The starting design was an 82-residue minibinder that rested its second and third helices against strands, loops and a helix of its target, an AsnC family transcriptional regulator from the Brucella/Ochrobactrum group. All structures and binding outcomes described here were computed, not measured.

Target sequence: MKPVFLQLQCTPGKTYEVADTLFQREIVSELYSTSGEFDLLAKIYIAEDQDIGKFIAKNVLDIPHIVRSLTTLTFTAF

Starting binder sequence: SPNVAELEEYLGELKEYAELNKDIKQHYQVLEAQYDRDVNELNAAKAAGDTKAIKSAEADLQRDIGIVAQIIELAKVIVRNQ

The predicted pose of the binder on its target:
Amino acid sequence: MKPVFLQLQCTPGKTYEVADTLFQREIVSELYSTSGEFDLLAKIYIAEDQDIGKFIAKNVLDIPHIVRSLTTLTFTAF
Amino acid sequence: SPNVAELEEYLGELKEYAELNKDIKQHYQVLEAQYDRDVNELNAAKAAGDTKAIKSAEADLQRDIGIVAQIIELAKVIVRNQ
Repeated sequence: MKPVFLQLQCTPGKTYEVADTLFQREIVSELYSTSGEFDLLAKIYIAEDQDIGKFIAKNVLDIPHIVRSLTTLTFTAF
Repeated sequence: SPNVAELEEYLGELKEYAELNKDIKQHYQVLEAQYDRDVNELNAAKAAGDTKAIKSAEADLQRDIGIVAQIIELAKVIVRNQ
């Protein structure tokens, strides 16, 4: 099982609401507020037999107040 | 302005490699979903006439083109060596 990283840009003033929803859905293993173009960085473990893109679209990206997202898949942990 | 037709072509090419290798398939799944989201955001921004959102979505699609192109080059190496 490999981690997937997700960066989210939220509507100004809505970052806490998005983060709270992510925690309540119990889908993130780690969640950070970040500087720069994105507001949140999430680490998500997804079963290797699942379609990662569909999982994120269905379980994360339907949350209100997400303006932009970037999903990053990993190759190898060092 | 990002070339959406070029991105669709690249995704089609990557899909062929994805049929040959499980790791490439995971990258394809992520990138295809990323493309779908970013195109939908561009279309919504255009429908709303939101110039700022159009510019952001276009930048996202340009980023997507670069990422898919990079993964295609990696996929060629992986498939050649398996």

Helix 2 supplied most of the interface, running from Asp23, which formed a salt bridge with target Lys2, through His27, Val30 and Gln34 to Arg37, beside target Leu61. On helix 3, Asp60 paired with target Arg68, Arg63 lay against target Leu70, and Leu74 met target Phe75. Each trial edited the binder and was compared with the reference, the best design up to that point.

Trial 1 combined Arg37Lys with Leu74Met and was predicted to be harmless, with no real gain. Lysine kept the contact with target Leu61 but lost arginine's hydrogen bond to the backbone of target Ile66, while methionine took over leucine's contact with target Phe75. Both edits preserved the general chemistry, and the starting design remained the reference.

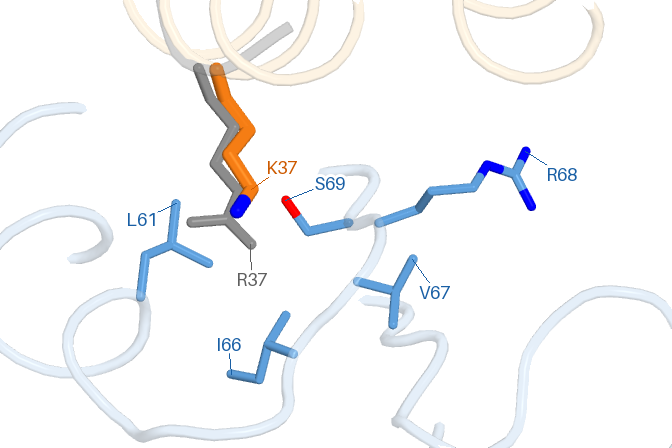
Arg37Lys near target Leu61 and Ile66, with the old side chain in gray, the new one in orange and target residues in blue. In every panel, a dashed line is a polar contact in that particular model; the description keeps to bonds found in a majority of the models.

In trial 2, Arg63Lys was predicted to be very harmful. Arg63 had leaned on target Leu70 despite the nearby positive charge of target Arg68. With lysine, the binder could not be placed reliably, so there were no new contacts to interpret. Charge alone apparently did not capture what arginine supplied.

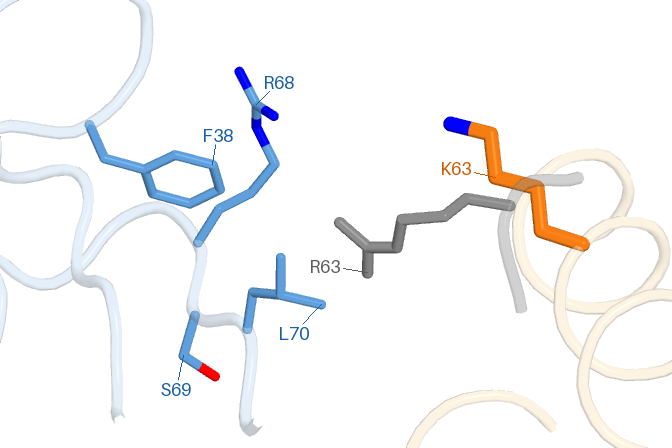
Arg63Lys beside target Arg68, Ser69 and Leu70.

Trial 3, Arg37Phe, was predicted to be very helpful. The ring gave up the hydrogen bond to target Ile66 but kept Leu61 and spread across target Val67, Arg68 and Ser69. Binder Gln29 also gained a hydrogen bond to the backbone of target Ile52. This patch seemed to suit a broad nonpolar face better than a flexible, charged chain. The variant became the reference.

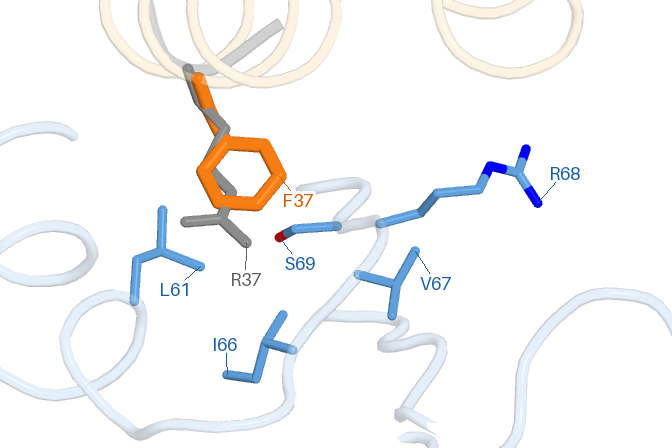
Arg37Phe among target Leu61, Val67, Arg68 and Ser69.

Trial 4 paired Phe37Arg with Asp60Ser, a combination predicted to be severely harmful. It removed both the ring beside target Leu61 and the charge that paired with target Arg68, and no dependable binding arrangement emerged. Returning to arginine probably explained at least part of the loss, leaving the cost of serine unknown.

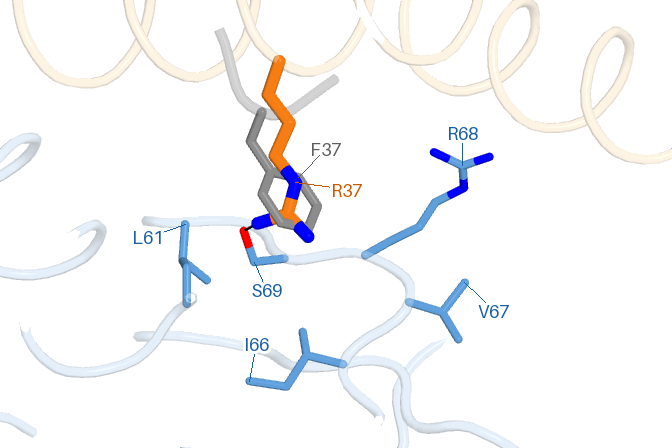
Phe37Arg with target Leu61 and Ile66 through Ser69.

Asp23Glu and Leu74Arg, made together in trial 5, were predicted to be strongly helpful. Glutamate, one carbon longer than aspartate, kept the salt bridge to target Lys2 while reaching target Phe75 and hydrogen bonding to the backbone and side chain of target Thr76. Leu74 had no consistent contact in the reference, whereas Arg74 lay against target Phe75. Binder Phe37 lost touch with target Val67. Extra reach plausibly helped at both edited sites, though their shares could not be separated. Both edits were carried forward.

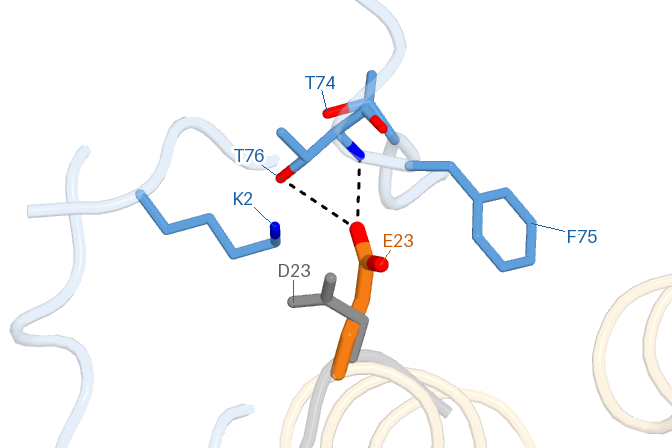
Asp23Glu near target Lys2, Phe75 and Thr76.

The edit in trial 6, Gln34Ser, was predicted to be harmless. Glutamine had hydrogen bonded to the backbone of target Ser69 and Thr71 and touched Leu70, while the short serine only grazed Thr71. Gains elsewhere may have compensated, including a hydrogen bond from binder Arg63 to the backbone of target Ser69. With no net benefit, Gln34 stayed.

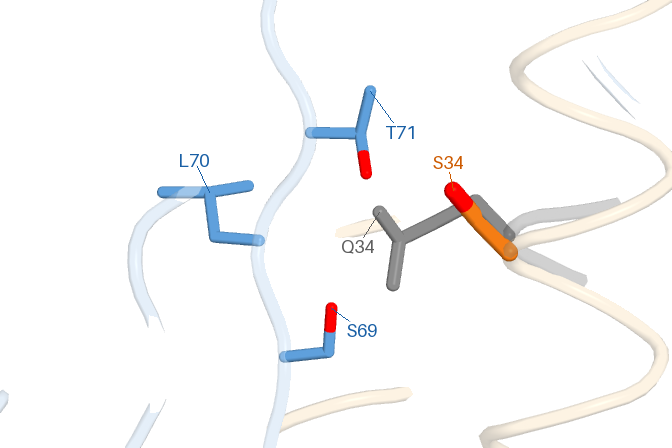
Gln34Ser opposite target Ser69, Leu70 and Thr71.

Trial 7 introduced Glu41Met, which was predicted to be helpful. On helix 2, glutamate had hardly reached target Val67, but methionine settled against it, probably a better match for that nonpolar side chain. Binder Glu23 also fitted more closely against target Thr76, and binder Arg63 gained a hydrogen bond to the backbone of target Ser69. Met41 joined the reference.

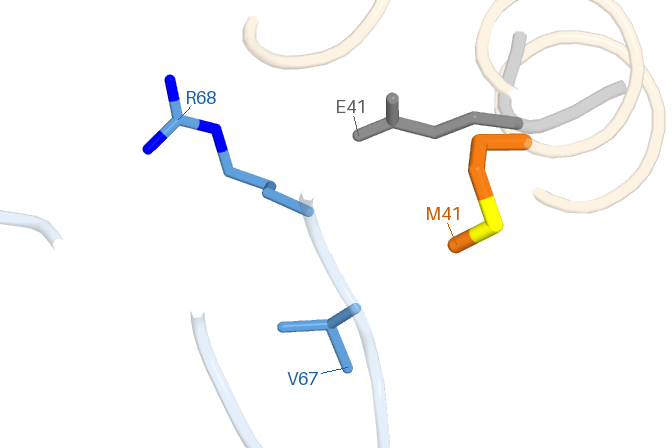
Glu41Met next to target Val67 and Arg68.

In trial 8, Ala33His with Asp38Thr was predicted to be very harmful. Histidine faced target Gly53, as alanine had, and threonine lost aspartate's faint contact with target Ser69. Binder Gln26 and Gln29 lost hydrogen bonds to target Glu48 and Ile52, respectively. A bulky ring in alanine's space may have displaced helix 2, but neither edit was tested alone.

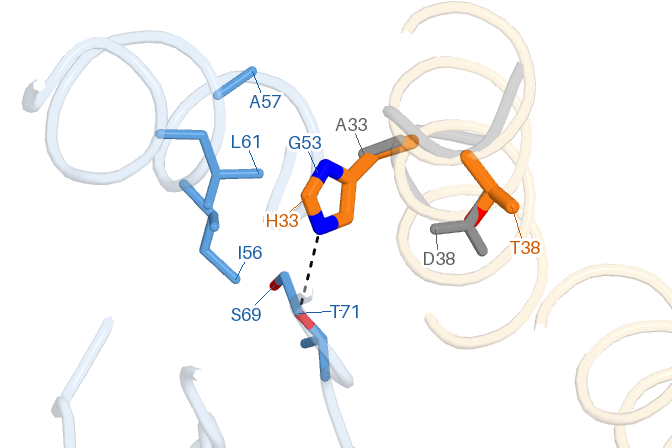
Ala33His and Asp38Thr with target residues including Gly53 and Ser69.

Trial 9 made Ile71Leu and Arg74Glu, and the pair was predicted to be harmful. Both original helix 3 residues had pressed against target Phe75, and both replacements merely brushed it. Binder Glu23 also lost a hydrogen bond to target Thr76. Poorer coverage of the target's aromatic ring was a likely cause.

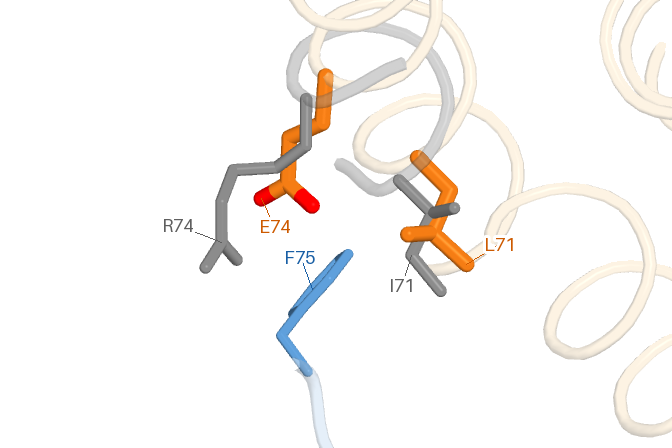
Ile71Leu and Arg74Glu around target Phe75.

His27Leu and Asp60Glu, in trial 10, were together predicted to be highly harmful. Leucine still met target Leu73 and Phe75 but lost histidine's contact with target Thr74, including a backbone hydrogen bond, and binder Glu23 let go of target Thr76. Glu60 retained the salt bridge to target Arg68, so the visible losses clustered around position 27, although that did not clear the second edit.

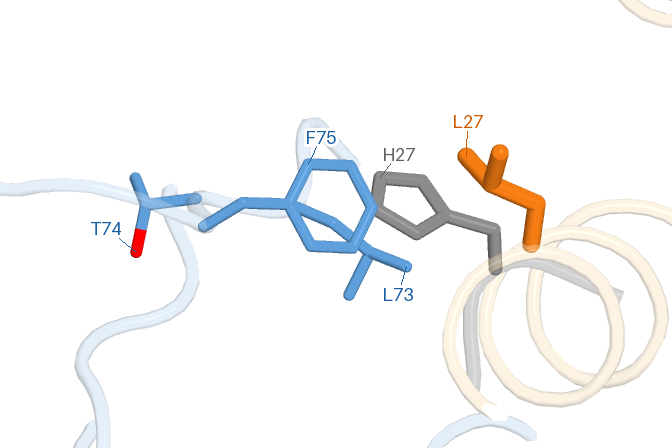
His27Leu against target Leu73, Thr74 and Phe75.

Trial 11 tested Asp60Trp, and it was predicted to be very harmful. Tryptophan touched target Glu37, Phe38 and Arg68 but could not form aspartate's salt bridge. Binder Arg63 paired with target Glu37 and left target Ser69 and Leu70. The larger side chain apparently could not make up for a lost charge pair and a diverted neighbor.

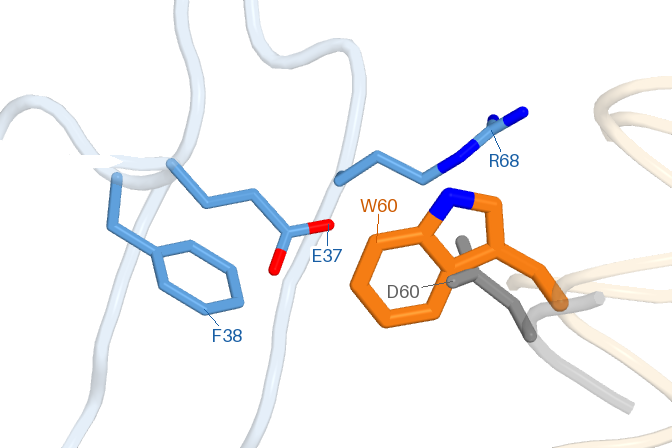
Asp60Trp near target Glu37, Phe38 and Arg68.

For trial 12, Gln34Lys plus Ile78Trp was predicted to be severely harmful. Lysine touched target Ser69 without glutamine's hydrogen bonds to the strand backbone, and tryptophan lost isoleucine's contact with target Phe75. Binder Glu23 also lost its bonds to target Thr76. Since serine had been tolerated at position 34, the missing glutamine bonds alone seemed an insufficient explanation, and a poor fit of either new side chain was possible.

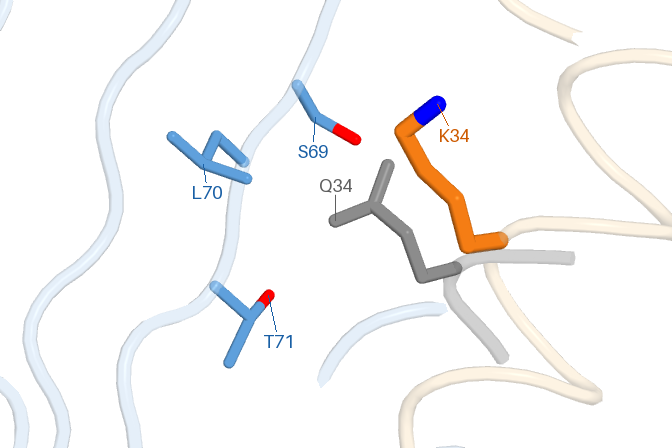
Gln34Lys facing target Ser69, Leu70 and Thr71.

Trial 13 brought together Gln29Thr and Phe37Tyr and was predicted to be very harmful. Threonine only skimmed target Asp51 and Gly53 and lost the hydrogen bond to the backbone of target Ile52. Tyrosine kept target Leu61 and Ser69 but lost Val67 and Arg68. The shorter reach at position 29, the added hydroxyl at 37, or both could have been responsible.

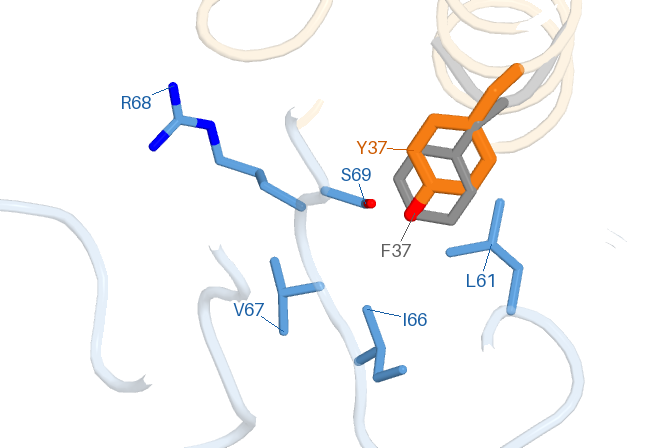
Phe37Tyr among target Leu61, Val67, Arg68 and Ser69.

In trial 14, Gln26Glu was predicted to be harmless. The residue stayed against target Ile52 and exchanged a hydrogen bond to target Glu48 for a salt bridge with target Lys2. One polar interaction seemed to stand in for another, and the reference was unchanged.

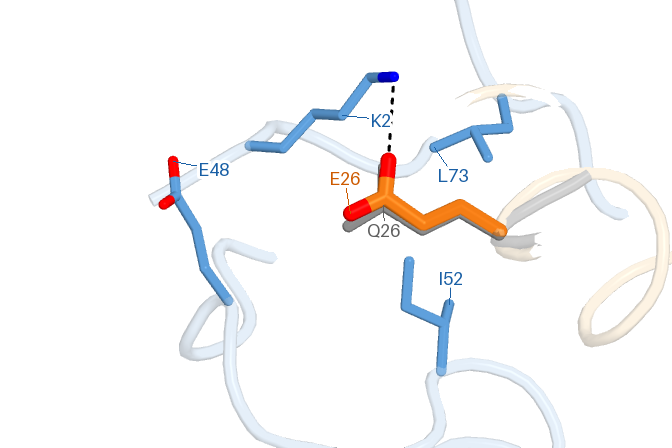
Gln26Glu with target Lys2, Glu48 and Ile52.

Trial 15 made His27Leu alone, which was predicted to be harmful. Once again the hydrogen bond to the backbone of target Thr74 disappeared, along with binder Glu23's bonds to target Thr76. Leucine offered nonpolar contact but lacked histidine's polar ring nitrogens. The loss was smaller than in trial 10, suggesting that Asp60Glu had added a cost there despite keeping its salt bridge.

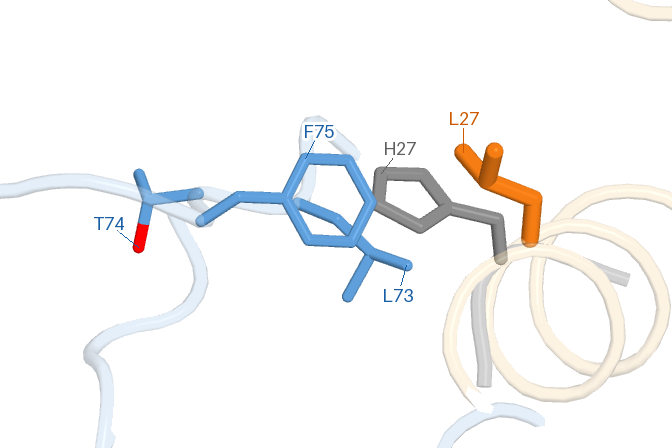
His27Leu beside target Leu73, Thr74 and Phe75.

Arg74Met, the edit in trial 16, was predicted to be harmful. Methionine lay against target Phe75 as arginine had, while binder Arg63 lost its hydrogen bond to target Ser69. The local contacts did not explain the difference, although an attraction between arginine's positive charge and the aromatic ring would fit the variants tried here.

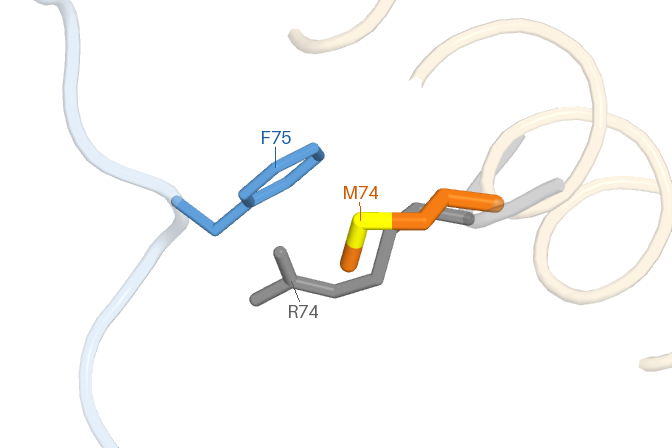
Arg74Met next to target Phe75.

In trial 17, Asp60Lys was predicted to be highly harmful. It replaced the acidic partner of target Arg68 with a positive charge, and the modelling gave no trustworthy placement of the binder. Repulsion was a reasonable inference, especially with binder Arg63 already close by.

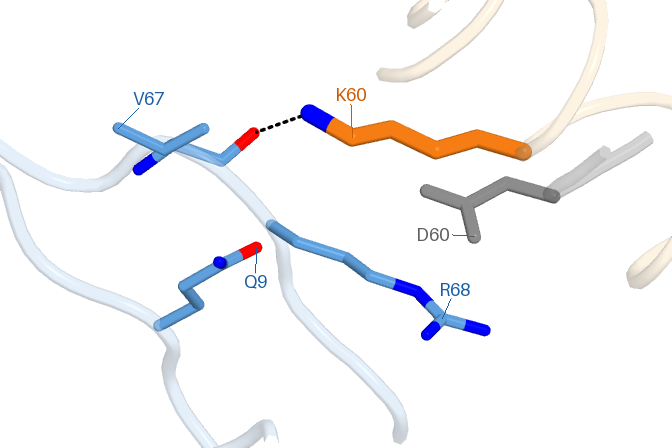
Asp60Lys near target Gln9, Val67 and Arg68.

Trial 18, Ser56Gln, was predicted to be harmless. On helix 3, serine had scarcely reached target Arg68, and the longer glutamine rested against it. The added contact brought no clear advantage, and the edit was not kept.

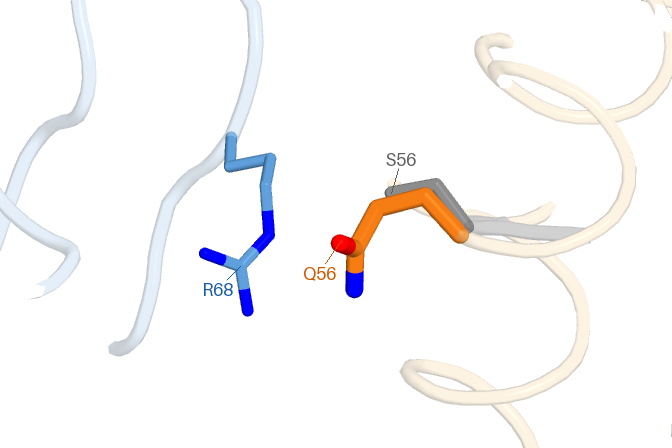
Ser56Gln beside target Arg68.

The best design overall was the reference established in trial 7, carrying Asp23Glu, Arg37Phe, Glu41Met and Leu74Arg. It was predicted to bind far better than the starting design, and its interface was modelled with confidence.

Final binder sequence: SPNVAELEEYLGELKEYAELNKEIKQHYQVLEAQYDFDVNMLNAAKAAGDTKAIKSAEADLQRDIGIVAQIIERAKVIVRNQ

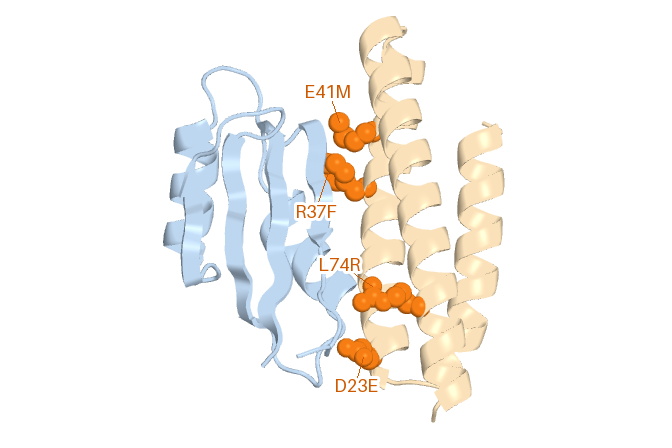
The whole final complex, with the target in pale blue, the binder in pale orange and side chains that differ from the starting design as orange spheres.

Taken together, the predictions favored nonpolar cover for target Leu61 and Val67, supplied by phenylalanine at binder position 37 and methionine at 41. At the target loop from Leu73 to Thr76, they favored a mixture of packing and hydrogen bonds: histidine at binder position 27, arginine at 74 with Ile71 and Ile78 around the target's Phe75, and glutamate at 23, though that edit was never isolated. Near target Arg68, they favored a short acidic side chain at binder position 60 and arginine at 63.

Binder positions 26, 34 and 56 each tolerated another polar residue. The edits to avoid were bulk or positive charge at 60, lysine at 63, leucine at 27 and methionine at 74. Paired edits also cast suspicion on larger residues at 33 and 78, a shorter one at 29, lysine at 34 and tyrosine at 37.